# Reading an Acidic Patch: A Nanobody Against an Acyl Carrier Protein

The target is a putative bacterial acyl carrier protein, and the sequence here may be one domain of it. Proteins of this family carry growing acyl chains during lipid synthesis.

Target sequence: MEEKLISIFNTVREGSGLGDLTTINDQMDLRKDIGFDSFNLAELTVHVEEEFGVDIFEDGIVNTVGEIKAKLNS

The binder is a nanobody, a single antibody domain that usually meets its target through three loops, CDR1, CDR2 and CDR3. Residues are numbered sequentially along each chain.

Starting binder sequence: QVQLQESGGGLVQAGGSLRLSCAASGSIASINRITWYRQAPGKQREWVATMFSGGVTLYASSVEGRFTLSRDNAKNTVYLQMNSLKPEDTAVYYCNLRDRRGDYWGQGTQVTVSS

Predicted complex (target, then binder):
Amino acid sequence: MEEKLISIFNTVREGSGLGDLTTINDQMDLRKDIGFDSFNLAELTVHVEEEFGVDIFEDGIVNTVGEIKAKLNS
Amino acid sequence: QVQLQESGGGLVQAGGSLRLSCAASGSIASINRITWYRQAPGKQREWVATMFSGGVTLYASSVEGRFTLSRDNAKNTVYLQMNSLKPEDTAVYYCNLRDRRGDYWGQGTQVTVSS
């Protein structure tokens, strides 16, 4: 799961000219720590659904890596 | 197959309002994610706003506070209410559905805002 999430985050970050992440943790904030703006967040949901079949915003906005993992595990 | 149809475009004076519709039909069971893009002549396509099945909405900073997404699940339709329109909002507006099933686009609807 984490390897695929890092790959997805780096794909979205590349579109904004950001460098690659090598590690993530559950407390990282998607805006402040991962560096996503609103467009990146919309783009993120597409990639996560393509990989895992889950719309992480289905029940409301999520803000952290841990919240993404919780959606993927439910 | 999924089909998307935009409507509601037209000519409006600056400060005016329009409501665009994006109706989905075909093999789609529900609208999961509908995105509005716009493209002015000679410019790159610009993201405008996205609505998710659960009601989360995200907006480009250039339209936040002026544009509002809503939907009618019975009609499989997402609406883009555009208020306080400016000449720089002039573009062809496209709706898009993209997920693991595919990447679907409407034909586009022209919005022209005159000064």
């Amino acid at each position: 799961m984490e390897e695929k999430l890092i790959s997805i985050f780096n794909t979205v970050r590349e579109g904004s000219g950001l460098g690659d992440l090598t590690t993530i943790n559950d407390q990282m904030d998607l805006r402040k720590d991962i560096g996503f703006d609103s467009f990146n967040l919309a783009e993120l949901t597409v990639h996560v659904e393509e990989e895992f079949g889950v719309d992480i915003f289905e029940d409301g906005i999520v803000n952290t890596v841990g919240e993404i993992k919780a959606k993927l595990n439910s | 197959q999924v089909q998307l149809q935009e409507s509601g475009g037209g000519l409006v004076q600056a400060g005016g309002s329009l409501r665009l519709s994006c109706a989905a039909s075909g093999s789609i069971a529900s609208i999961n994610r509908i995105t509005w893009y716009r493209q002015a002549p000679g410019k790159q396509r610009e993201w405008v706003a996205t609505m998710f099945s659960g009601g989360v909405t995200l907006y480009a900073s250039s339209v936040e506070g002026r544009f509002t997404l809503s939907r009618d699940n019975a009609k499989n339709t997402v609406y883009l209410q555009m208020n306080s329109l400016k000449p720089e909002d002039t573009a062809v507006y496209y709706c898009n559905l993209r997920d693991r099933r595919g990447d679907y686009w409407g034909q586009g609807t022209q919005v022209t805002v005159s000064s």

The site combines two kinds of surface. Target helices supply R31, S38, F39, L41, A42, T45, V46 and E49; target loops add G53, D55, F57, E58, D59, G60 and I61. So there is a greasy area around L41, A42 and F57, and a cluster of negative charge from E49, D55, E58 and D59.

Structures and outcomes alike are computed predictions; nothing here comes from an assay. The starting binder has no reliably predicted placement on the target. Each round changes the best design so far, called the template, and asks how the new version compares. Try answering before reading on.

## N32R and F52Y

Is the pair N32R (CDR1) and F52Y (CDR2) predicted to be harmful or helpful to the complex with the target?

Result: Helpful; the modelled complex ranks better than the starting one.

With no trustworthy starting pose, the old contacts of N32 and F52 are unknown. In the new model, binder R32 forms a salt bridge with target E49, while binder Y52 hydrogen-bonds to target T45 and packs against T45 and F57. Arginine's positive charge plausibly suits this acidic surface. The two changes arrive together, so neither earns the credit alone. Both enter the template.

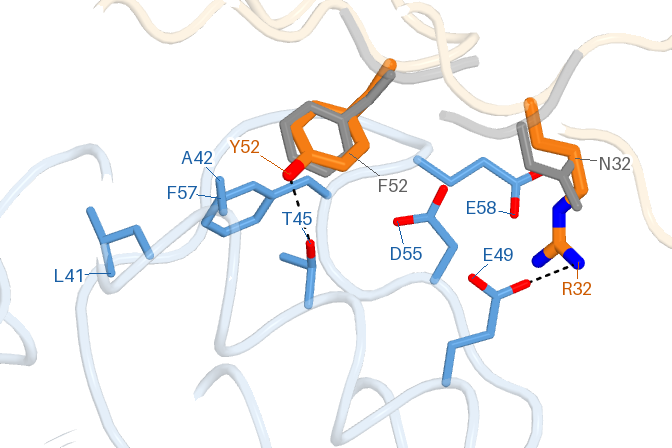
Close-up of N32R and F52Y, with the old side chains in gray, the new ones in orange and target residues, including T45, E49 and F57, in blue. The close-ups each come from a single predicted structure, whose polar contacts are dashed; some don't hold up in repeat predictions, and the text doesn't count them.

## Y52G and G54N

Do Y52G and G54N, both in CDR2, cost us anything in predicted binding to the target?

Result: Yes, predicted binding is lost, and by a wide margin.

In the template, Y52 hydrogen-bonds to target T45 and packs on T45 and F57, and the backbone of G54 hydrogen-bonds with the backbone of E58. The variant has no dependable pose, so its own contacts can't be read. Glycine has no side chain to replace the tyrosine ring, which may be part of the problem; the share due to G54N is unknown. The template keeps Y52 and G54.

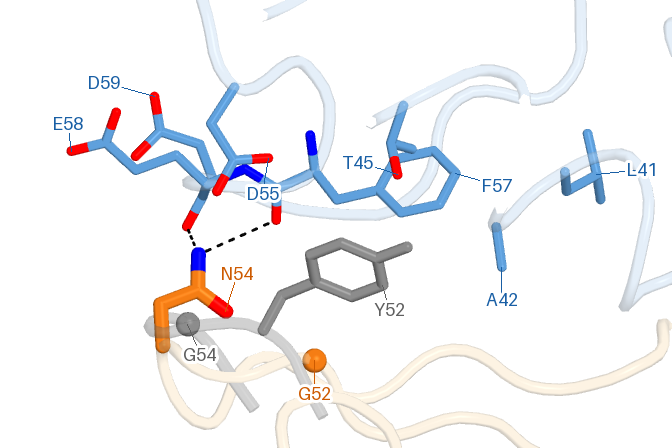
Close-up of Y52G and G54N, near target residues T45, F57 and E58.

## S53R, G54S and D103S

Describe the change in predicted affinity resulting from S53R and G54S in CDR2 together with D103S in CDR3.

Result: Predicted affinity rises; this version ranks better than the template.

S53 only grazes target E58, whereas R53 forms a salt bridge with it. At 54, the backbone pairing with E58 survives, and the new serine side chain adds a hydrogen bond to the backbone of F57 and packing on D59. Residue 103 has no lasting target contact before or after. Elsewhere, binder R33 gives up its packing on T45. A positive charge facing E58 is a likely contributor, though the three changes can't be separated. All three join the template.

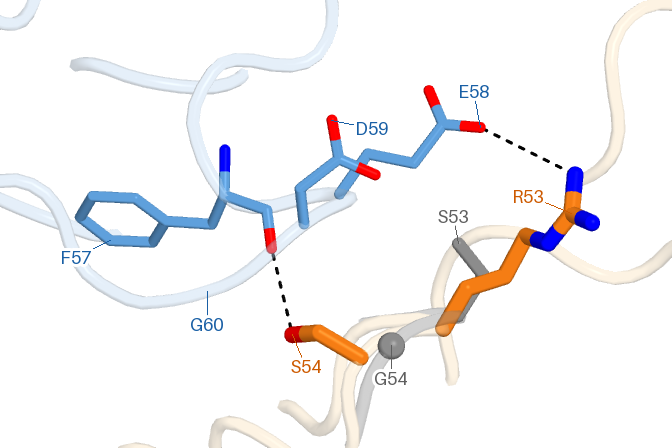
Close-up of S53R and G54S, near target residues F57, E58, D59 and G60.

## R53G and Y59H

Does the binder bind the target better, by prediction, with R53G and Y59H, both in CDR2?

Result: No, worse, though the predicted drop is not among the largest kind.

R53 holds a salt bridge with target E58; G53 merely brushes that residue. Position 59 sits at the edge of the contact, where both tyrosine and histidine only skim target S38. The visible loss is therefore at 53, where glycine offers no charge to meet the glutamate, but Y59H is not tested separately. R53 and Y59 stay.

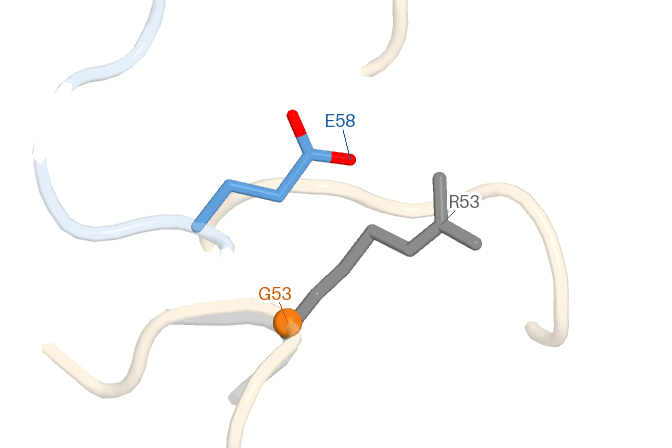
Close-up of R53G, near target residue E58.

## L58Y and R100N

Tell me whether L58Y (CDR2) and R100N (CDR3) leave the binder predicted to bind the target better or worse than the template.

Result: Worse, by a large predicted margin.

L58 is the template's greasy contact, packing on target L41, A42 and F57. R100 makes only slight contact with E58. With both replaced, the model finds no placement it can stand behind. Tyrosine is bulkier than leucine and carries a polar hydroxyl, so it may fit this greasy spot poorly; R100N could also contribute. Neither change is kept.

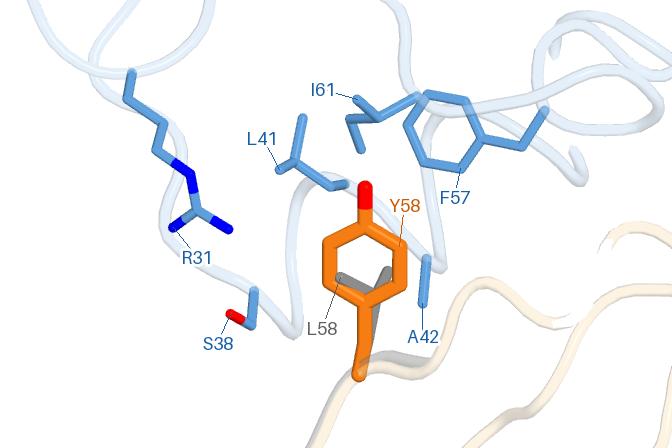
Close-up of L58Y, laid onto the earlier design's pose, near target residues L41, A42 and F57.

## R33S and Y52R

Are R33S (CDR1) and Y52R (CDR2) predicted to be harmful or helpful to the complex with the target?

Result: Harmful, and heavily so in the prediction.

R33 packs on target V46 and forms a salt bridge with E49. Y52 contributes its hydrogen bond to T45 and its packing on T45 and F57. The altered binder has no pose firm enough to show what replaces these. The swap removes a positive charge at 33 and adds one at 52, which suggests that the place of a charge matters as well as its presence. The template is unchanged.

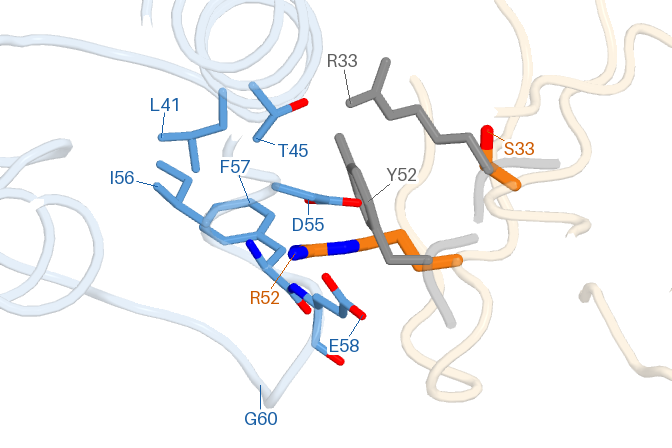
Close-up of R33S and Y52R, laid onto the earlier design's pose, near target residues T45, D55, F57 and E58.

## L58M, R98W and R100K

Do L58M in CDR2 and R98W and R100K in CDR3 cost us anything in predicted binding to the target?

Result: Yes, much of the predicted binding is lost.

Three template residues change: L58, which packs on target L41, A42 and F57; R98, which forms a salt bridge with E49; and R100, which lightly touches E58. The variant's placement is too uncertain to give new contacts. Tryptophan can't replace the charge that R98 offers E49, a plausible weakness. L58M and R100K are milder swaps on paper, but their effects are hidden here. The template retains all three original residues.

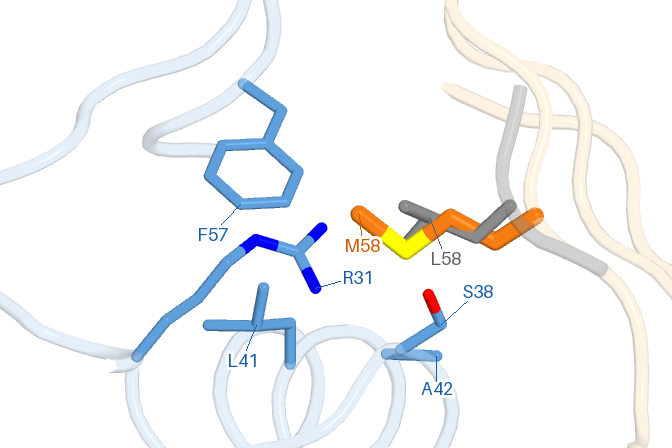
Close-up of L58M, near target residues S38, L41, A42 and F57.

## R33T, Y52E and S54D

Describe the change in predicted affinity resulting from R33T in CDR1 with Y52E and S54D in CDR2.

Result: Predicted affinity falls, and steeply.

The template residues supply R33's salt bridge with target E49 and packing on V46, Y52's contacts with T45 and F57, and S54's side-chain hydrogen bond to the backbone of F57, along with its backbone pairing to E58 and packing on D59. No reliable pose shows what survives. Together the changes remove one positive charge and add two negative ones, which would be expected to repel this acidic site. None is carried forward.

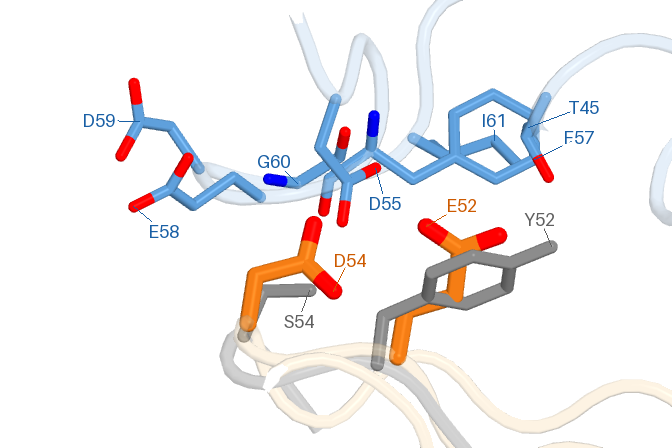
Close-up of Y52E and S54D, laid onto the earlier design's pose, near target residues T45, F57, E58 and D59.

## S54D, V56I and R100G

Does the binder bind the target better, by prediction, with S54D and V56I in CDR2 and R100G in CDR3?

Result: No, far worse in the modelled ranking.

S54 lies beside target F57, E58 and D59, bonding to the first two and packing on the third. V56 packs on G60 and I61, and R100 lightly meets E58. The new version has no settled placement. Aspartate at 54 would put a negative charge beside two acidic residues, a reasonable suspect. V56I keeps the side chain greasy but enlarges it, and its effect can't be isolated. The template stands.

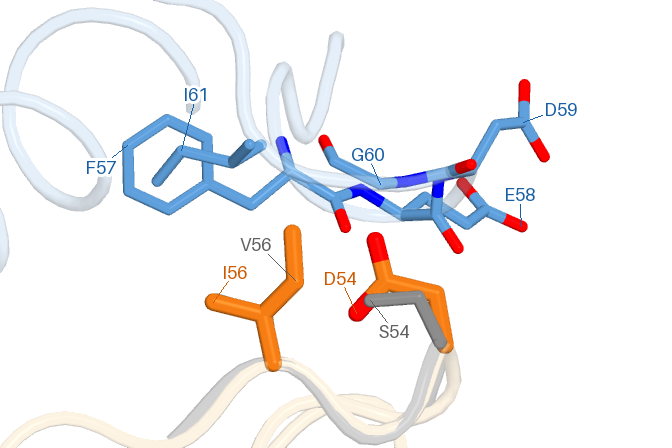
Close-up of S54D and V56I, laid onto the earlier design's pose, near target residues F57, E58, D59, G60 and I61.

## Y52L and L58M

Tell me whether Y52L and L58M, both in CDR2, leave the binder predicted to bind the target better or worse than the template.

Result: Worse, with a large predicted loss.

Y52 both hydrogen-bonds to target T45 and packs on T45 and F57; L58 packs on L41, A42 and F57. The variant gives no trustworthy set of replacement contacts. Leucine at 52 is greasy but lacks tyrosine's ring and hydroxyl, so it can't repeat that mixed role. Methionine is greasy like leucine, and the contacts don't reveal whether it does harm. Y52 and L58 remain.

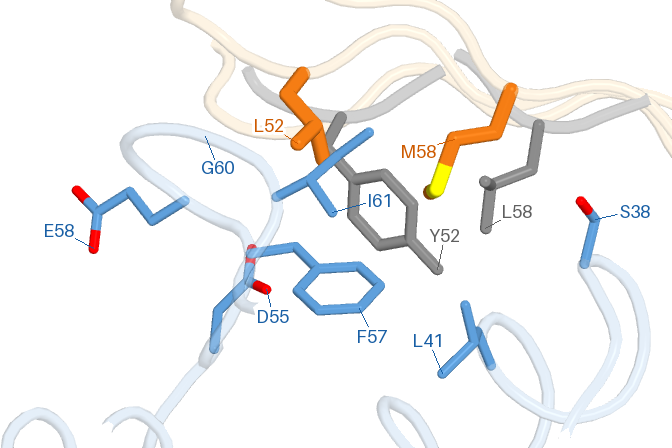
Close-up of Y52L and L58M, near target residues L41, F57, E58 and I61.

## R33P and Y59V

Are R33P (CDR1) and Y59V (CDR2) predicted to be harmful or helpful to the complex with the target?

Result: Harmful, with a large predicted drop.

R33 packs on target V46 and pairs with E49 through a salt bridge, while Y59 has only a passing contact with S38. No clear pose emerges for the changed binder. Proline has no charge to offer E49, which may explain part of the loss, but Y59V changes at the same time. The template keeps R33 and Y59.

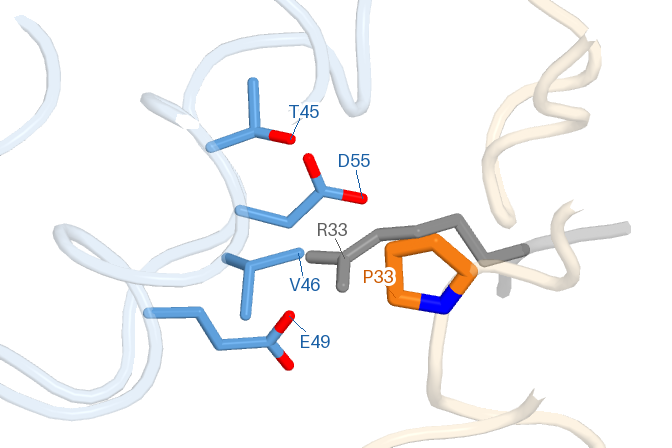
Close-up of R33P, near target residues T45, V46, E49 and D55.

## R53S, S54N and R100Y

Do R53S and S54N in CDR2 and R100Y in CDR3 cost us anything in predicted binding to the target?

Result: Yes, predicted binding drops sharply.

R53 has a salt bridge with target E58. Next to it, S54 hydrogen-bonds to the backbone of F57, pairs backbone to backbone with E58 and packs on D59. R100 makes slight contact with E58. The model can't place the variant securely. R53S and R100Y both remove positive charge near an acidic residue, a likely handicap, though the part played by S54N is unresolved. All three are set aside.

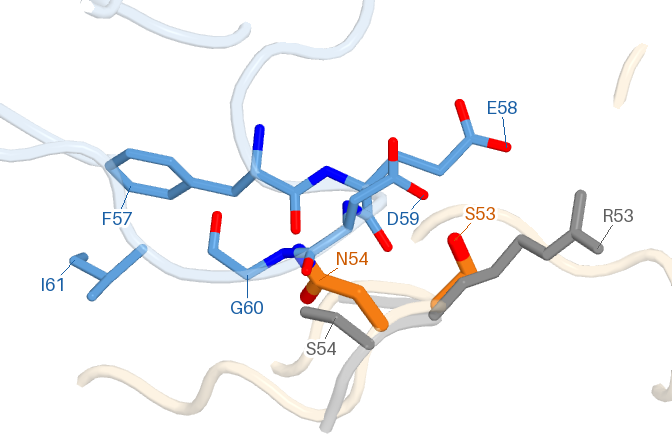
Close-up of R53S and S54N, laid onto the earlier design's pose, near target residues F57, E58 and D59.

## S54I and R100P

Describe the change in predicted affinity resulting from S54I in CDR2 and R100P in CDR3.

Result: Predicted affinity falls a long way.

The template's S54 uses its side chain to hydrogen-bond to the backbone of target F57 and also packs on D59; its backbone pairs with that of E58. R100 is a marginal neighbor of E58. The variant's pose is too doubtful to read. Isoleucine can't make a side-chain hydrogen bond, so that link to F57 would be expected to go. R100P may matter too. S54 and R100 stay in the template.

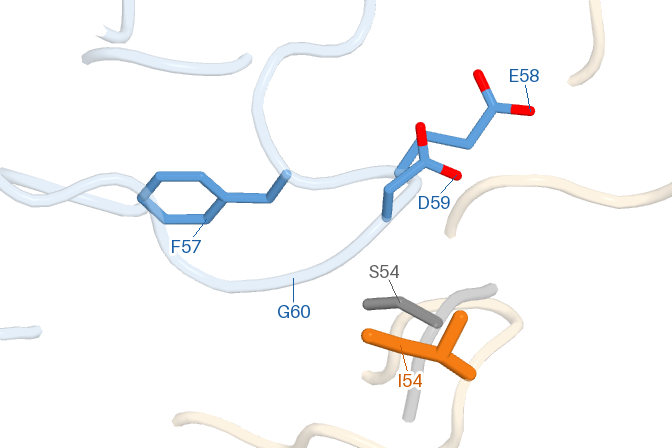
Close-up of S54I, near target residues F57, E58, D59 and G60.

## I31A and D99N

Does the binder bind the target better, by prediction, with I31A in CDR1 and D99N in CDR3?

Result: Yes, better than the template in the modelled ranking.

Neither position has a lasting target contact before or after the change. The recorded gain lies next door: binder R32 now hydrogen-bonds to the backbone of target G53. The direct contacts therefore don't explain the result. Removing the negative charge of D99 might ease the approach to an acidic surface, but that is only a possibility, and I31A can't be ruled in or out. Both changes enter the template.

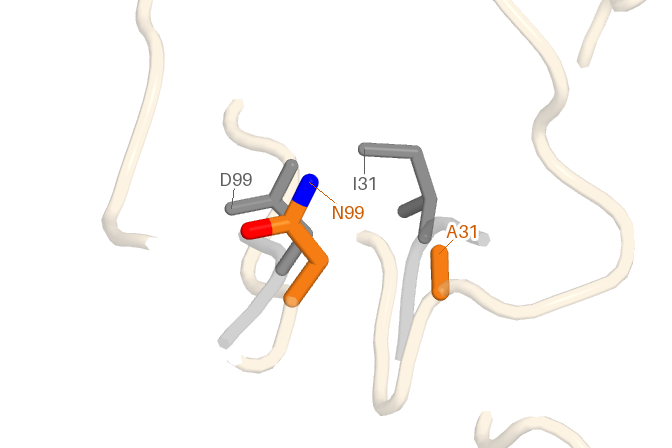
Close-up of I31A and D99N, where no target residue is close enough to be drawn.

## R53S, S54G and V56S

Tell me whether R53S, S54G and V56S, all in CDR2, leave the binder predicted to bind the target better or worse than the template.

Result: Worse, by a large predicted margin.

In the updated template, R53 packs on target E58 and forms salt bridges with both E58 and D59. S54 bonds to F57 and E58 and packs on D59, and V56 packs on G60 and I61. The variant has no convincing placement. It exchanges a charge, a hydroxyl and a greasy side chain for smaller or more polar groups, so several supports may weaken at once. The template is kept as it was.

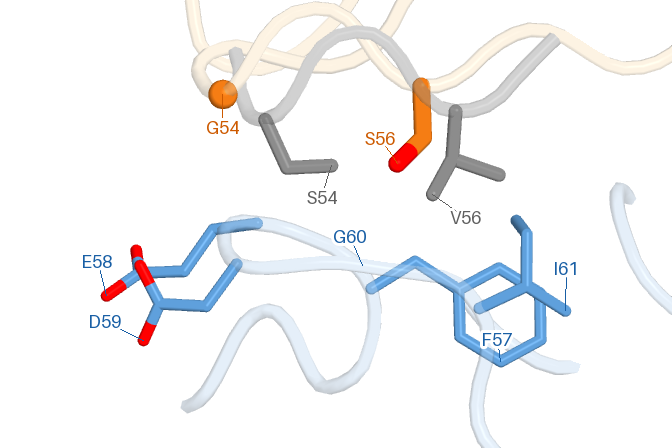
Close-up of S54G and V56S, near target residues F57, E58, D59, G60 and I61.

## R32N, R53S and S54G

Are R32N in CDR1 and R53S and S54G in CDR2 predicted to be harmful or helpful to the complex with the target?

Result: Harmful, and strongly so by prediction.

This time the variant's contacts can be read. R32 had salt bridges with target E49 and E58, a hydrogen bond to the backbone of G53, and packing on E49, D55 and E58; N32 just skims E49 and D55. R53 had salt bridges with E58 and D59; S53 only touches D55 and E58 in passing. G54 keeps the backbone pairing with E58 but loses the serine side chain's contacts. Nearby, R33 loses a salt bridge with D55 and Y52 its packing there, while V56 gains packing on F57. Losing two positive charges is a plausible main cause. The template does not change.

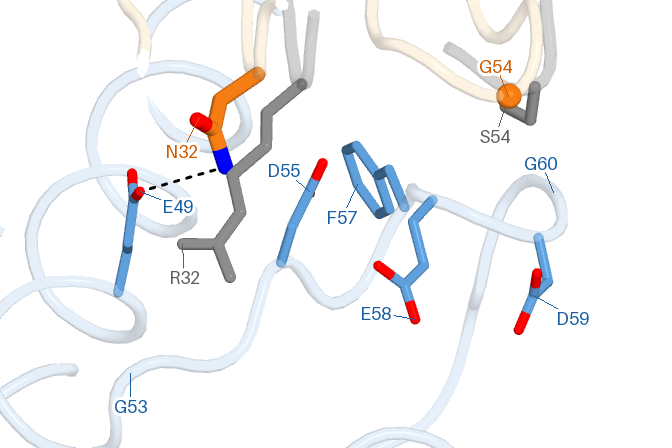
Close-up of R32N and S54G, near target residues E49, G53, D55, F57 and E58.

## R32N and V56T

Do R32N (CDR1) and V56T (CDR2) cost us anything in predicted binding to the target?

Result: Yes, a great deal of predicted binding is lost.

R32 bridges target E49 and E58 and hydrogen-bonds to the backbone of G53, while V56 packs on G60 and I61. The variant's position on the target is left unresolved. Asparagine is polar but uncharged, so it can't form R32's salt bridges; threonine is also more polar than valine, and its share is unknown. R32 and V56 are retained.

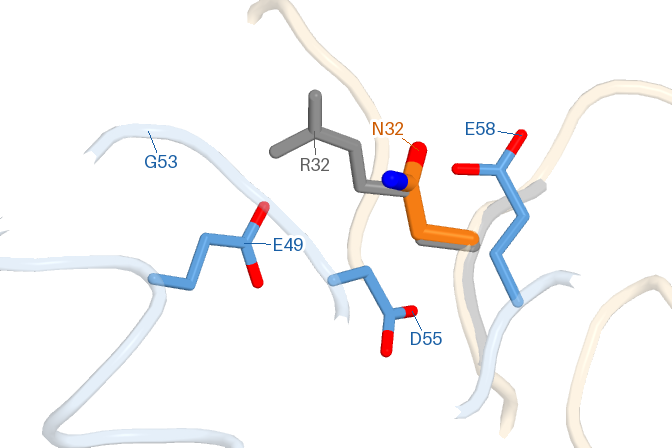
Close-up of R32N, near target residues E49, G53, D55 and E58.

## R53H and S54N

Describe the change in predicted affinity resulting from R53H and S54N, both in CDR2.

Result: Predicted affinity falls, again by a large margin.

R53 forms salt bridges with target E58 and D59, and S54 connects to F57 and E58 while packing on D59. No firm pose shows how the replacements sit. Histidine is usually mostly uncharged at neutral pH, so it is a less dependable partner for two acids than arginine. S54N may add to the loss. The template keeps R53 and S54.

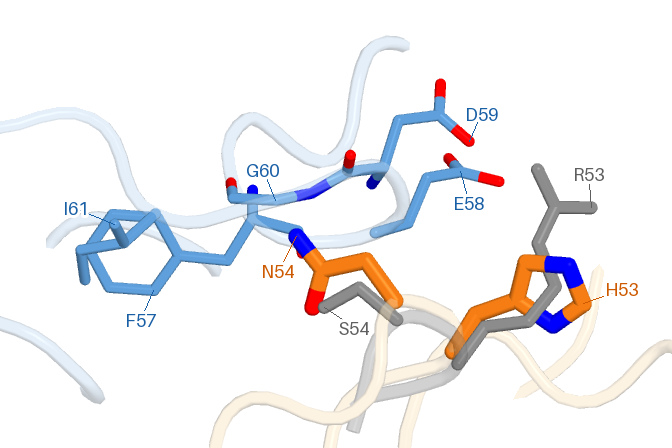
Close-up of R53H and S54N, laid onto the earlier design's pose, near target residues F57, E58, D59 and G60.

## The best design

The overall best is the template after I31A and D99N. Relative to the start, it carries I31A, N32R, F52Y, S53R, G54S, D99N and D103S. It ranks far better than the start, and its predicted interface is confident.

Final binder sequence: QVQLQESGGGLVQAGGSLRLSCAASGSIASARRITWYRQAPGKQREWVATMYRSGVTLYASSVEGRFTLSRDNAKNTVYLQMNSLKPEDTAVYYCNLRNRRGSYWGQGTQVTVSS

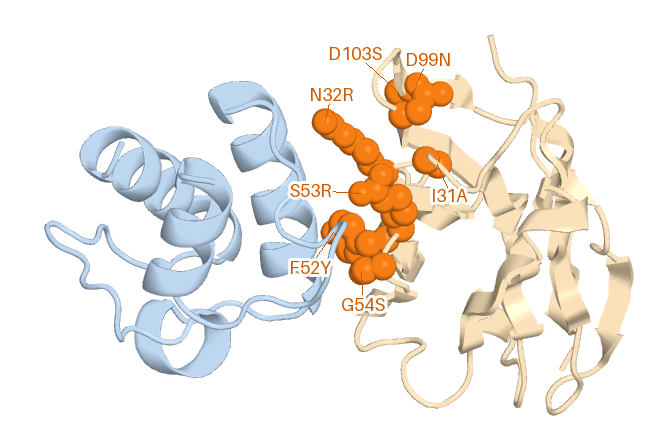
The whole final complex, with the target in pale blue, the binder in pale orange and the side chains that differ from the start as orange spheres.

## What this target wants from a binder

The predictions favor positive charge in specific places. Binder R32, R33, R53 and R98 face the target's acidic residues E49, D55, E58 and D59, and the versions that replace them with uncharged or weakly charged side chains all rank lower. Charge is not welcome everywhere, though: arginine and glutamate at 52 both appear in losing combinations.

Position 52 favors tyrosine, which pairs a ring against F57 with a hydrogen bond to T45. Position 54 favors serine, small and able to hydrogen-bond; glycine, asparagine, aspartate and isoleucine all fare worse in company with other changes. Valine at 56, against G60 and I61, and leucine at 58, against L41, A42 and F57, supply the greasy contacts. Framework W47 adds packing on S38, F39 and A42.

The predictions advise against added negative charge near E58 and D59, and against giving up the arginines. They say less about position 100, which barely meets the target and never changes alone, or about why I31A and D99N help. Every round combines changes, so these preferences describe what the winning set shares, not the proven worth of any single residue. Whether the final design binds at all remains unknown.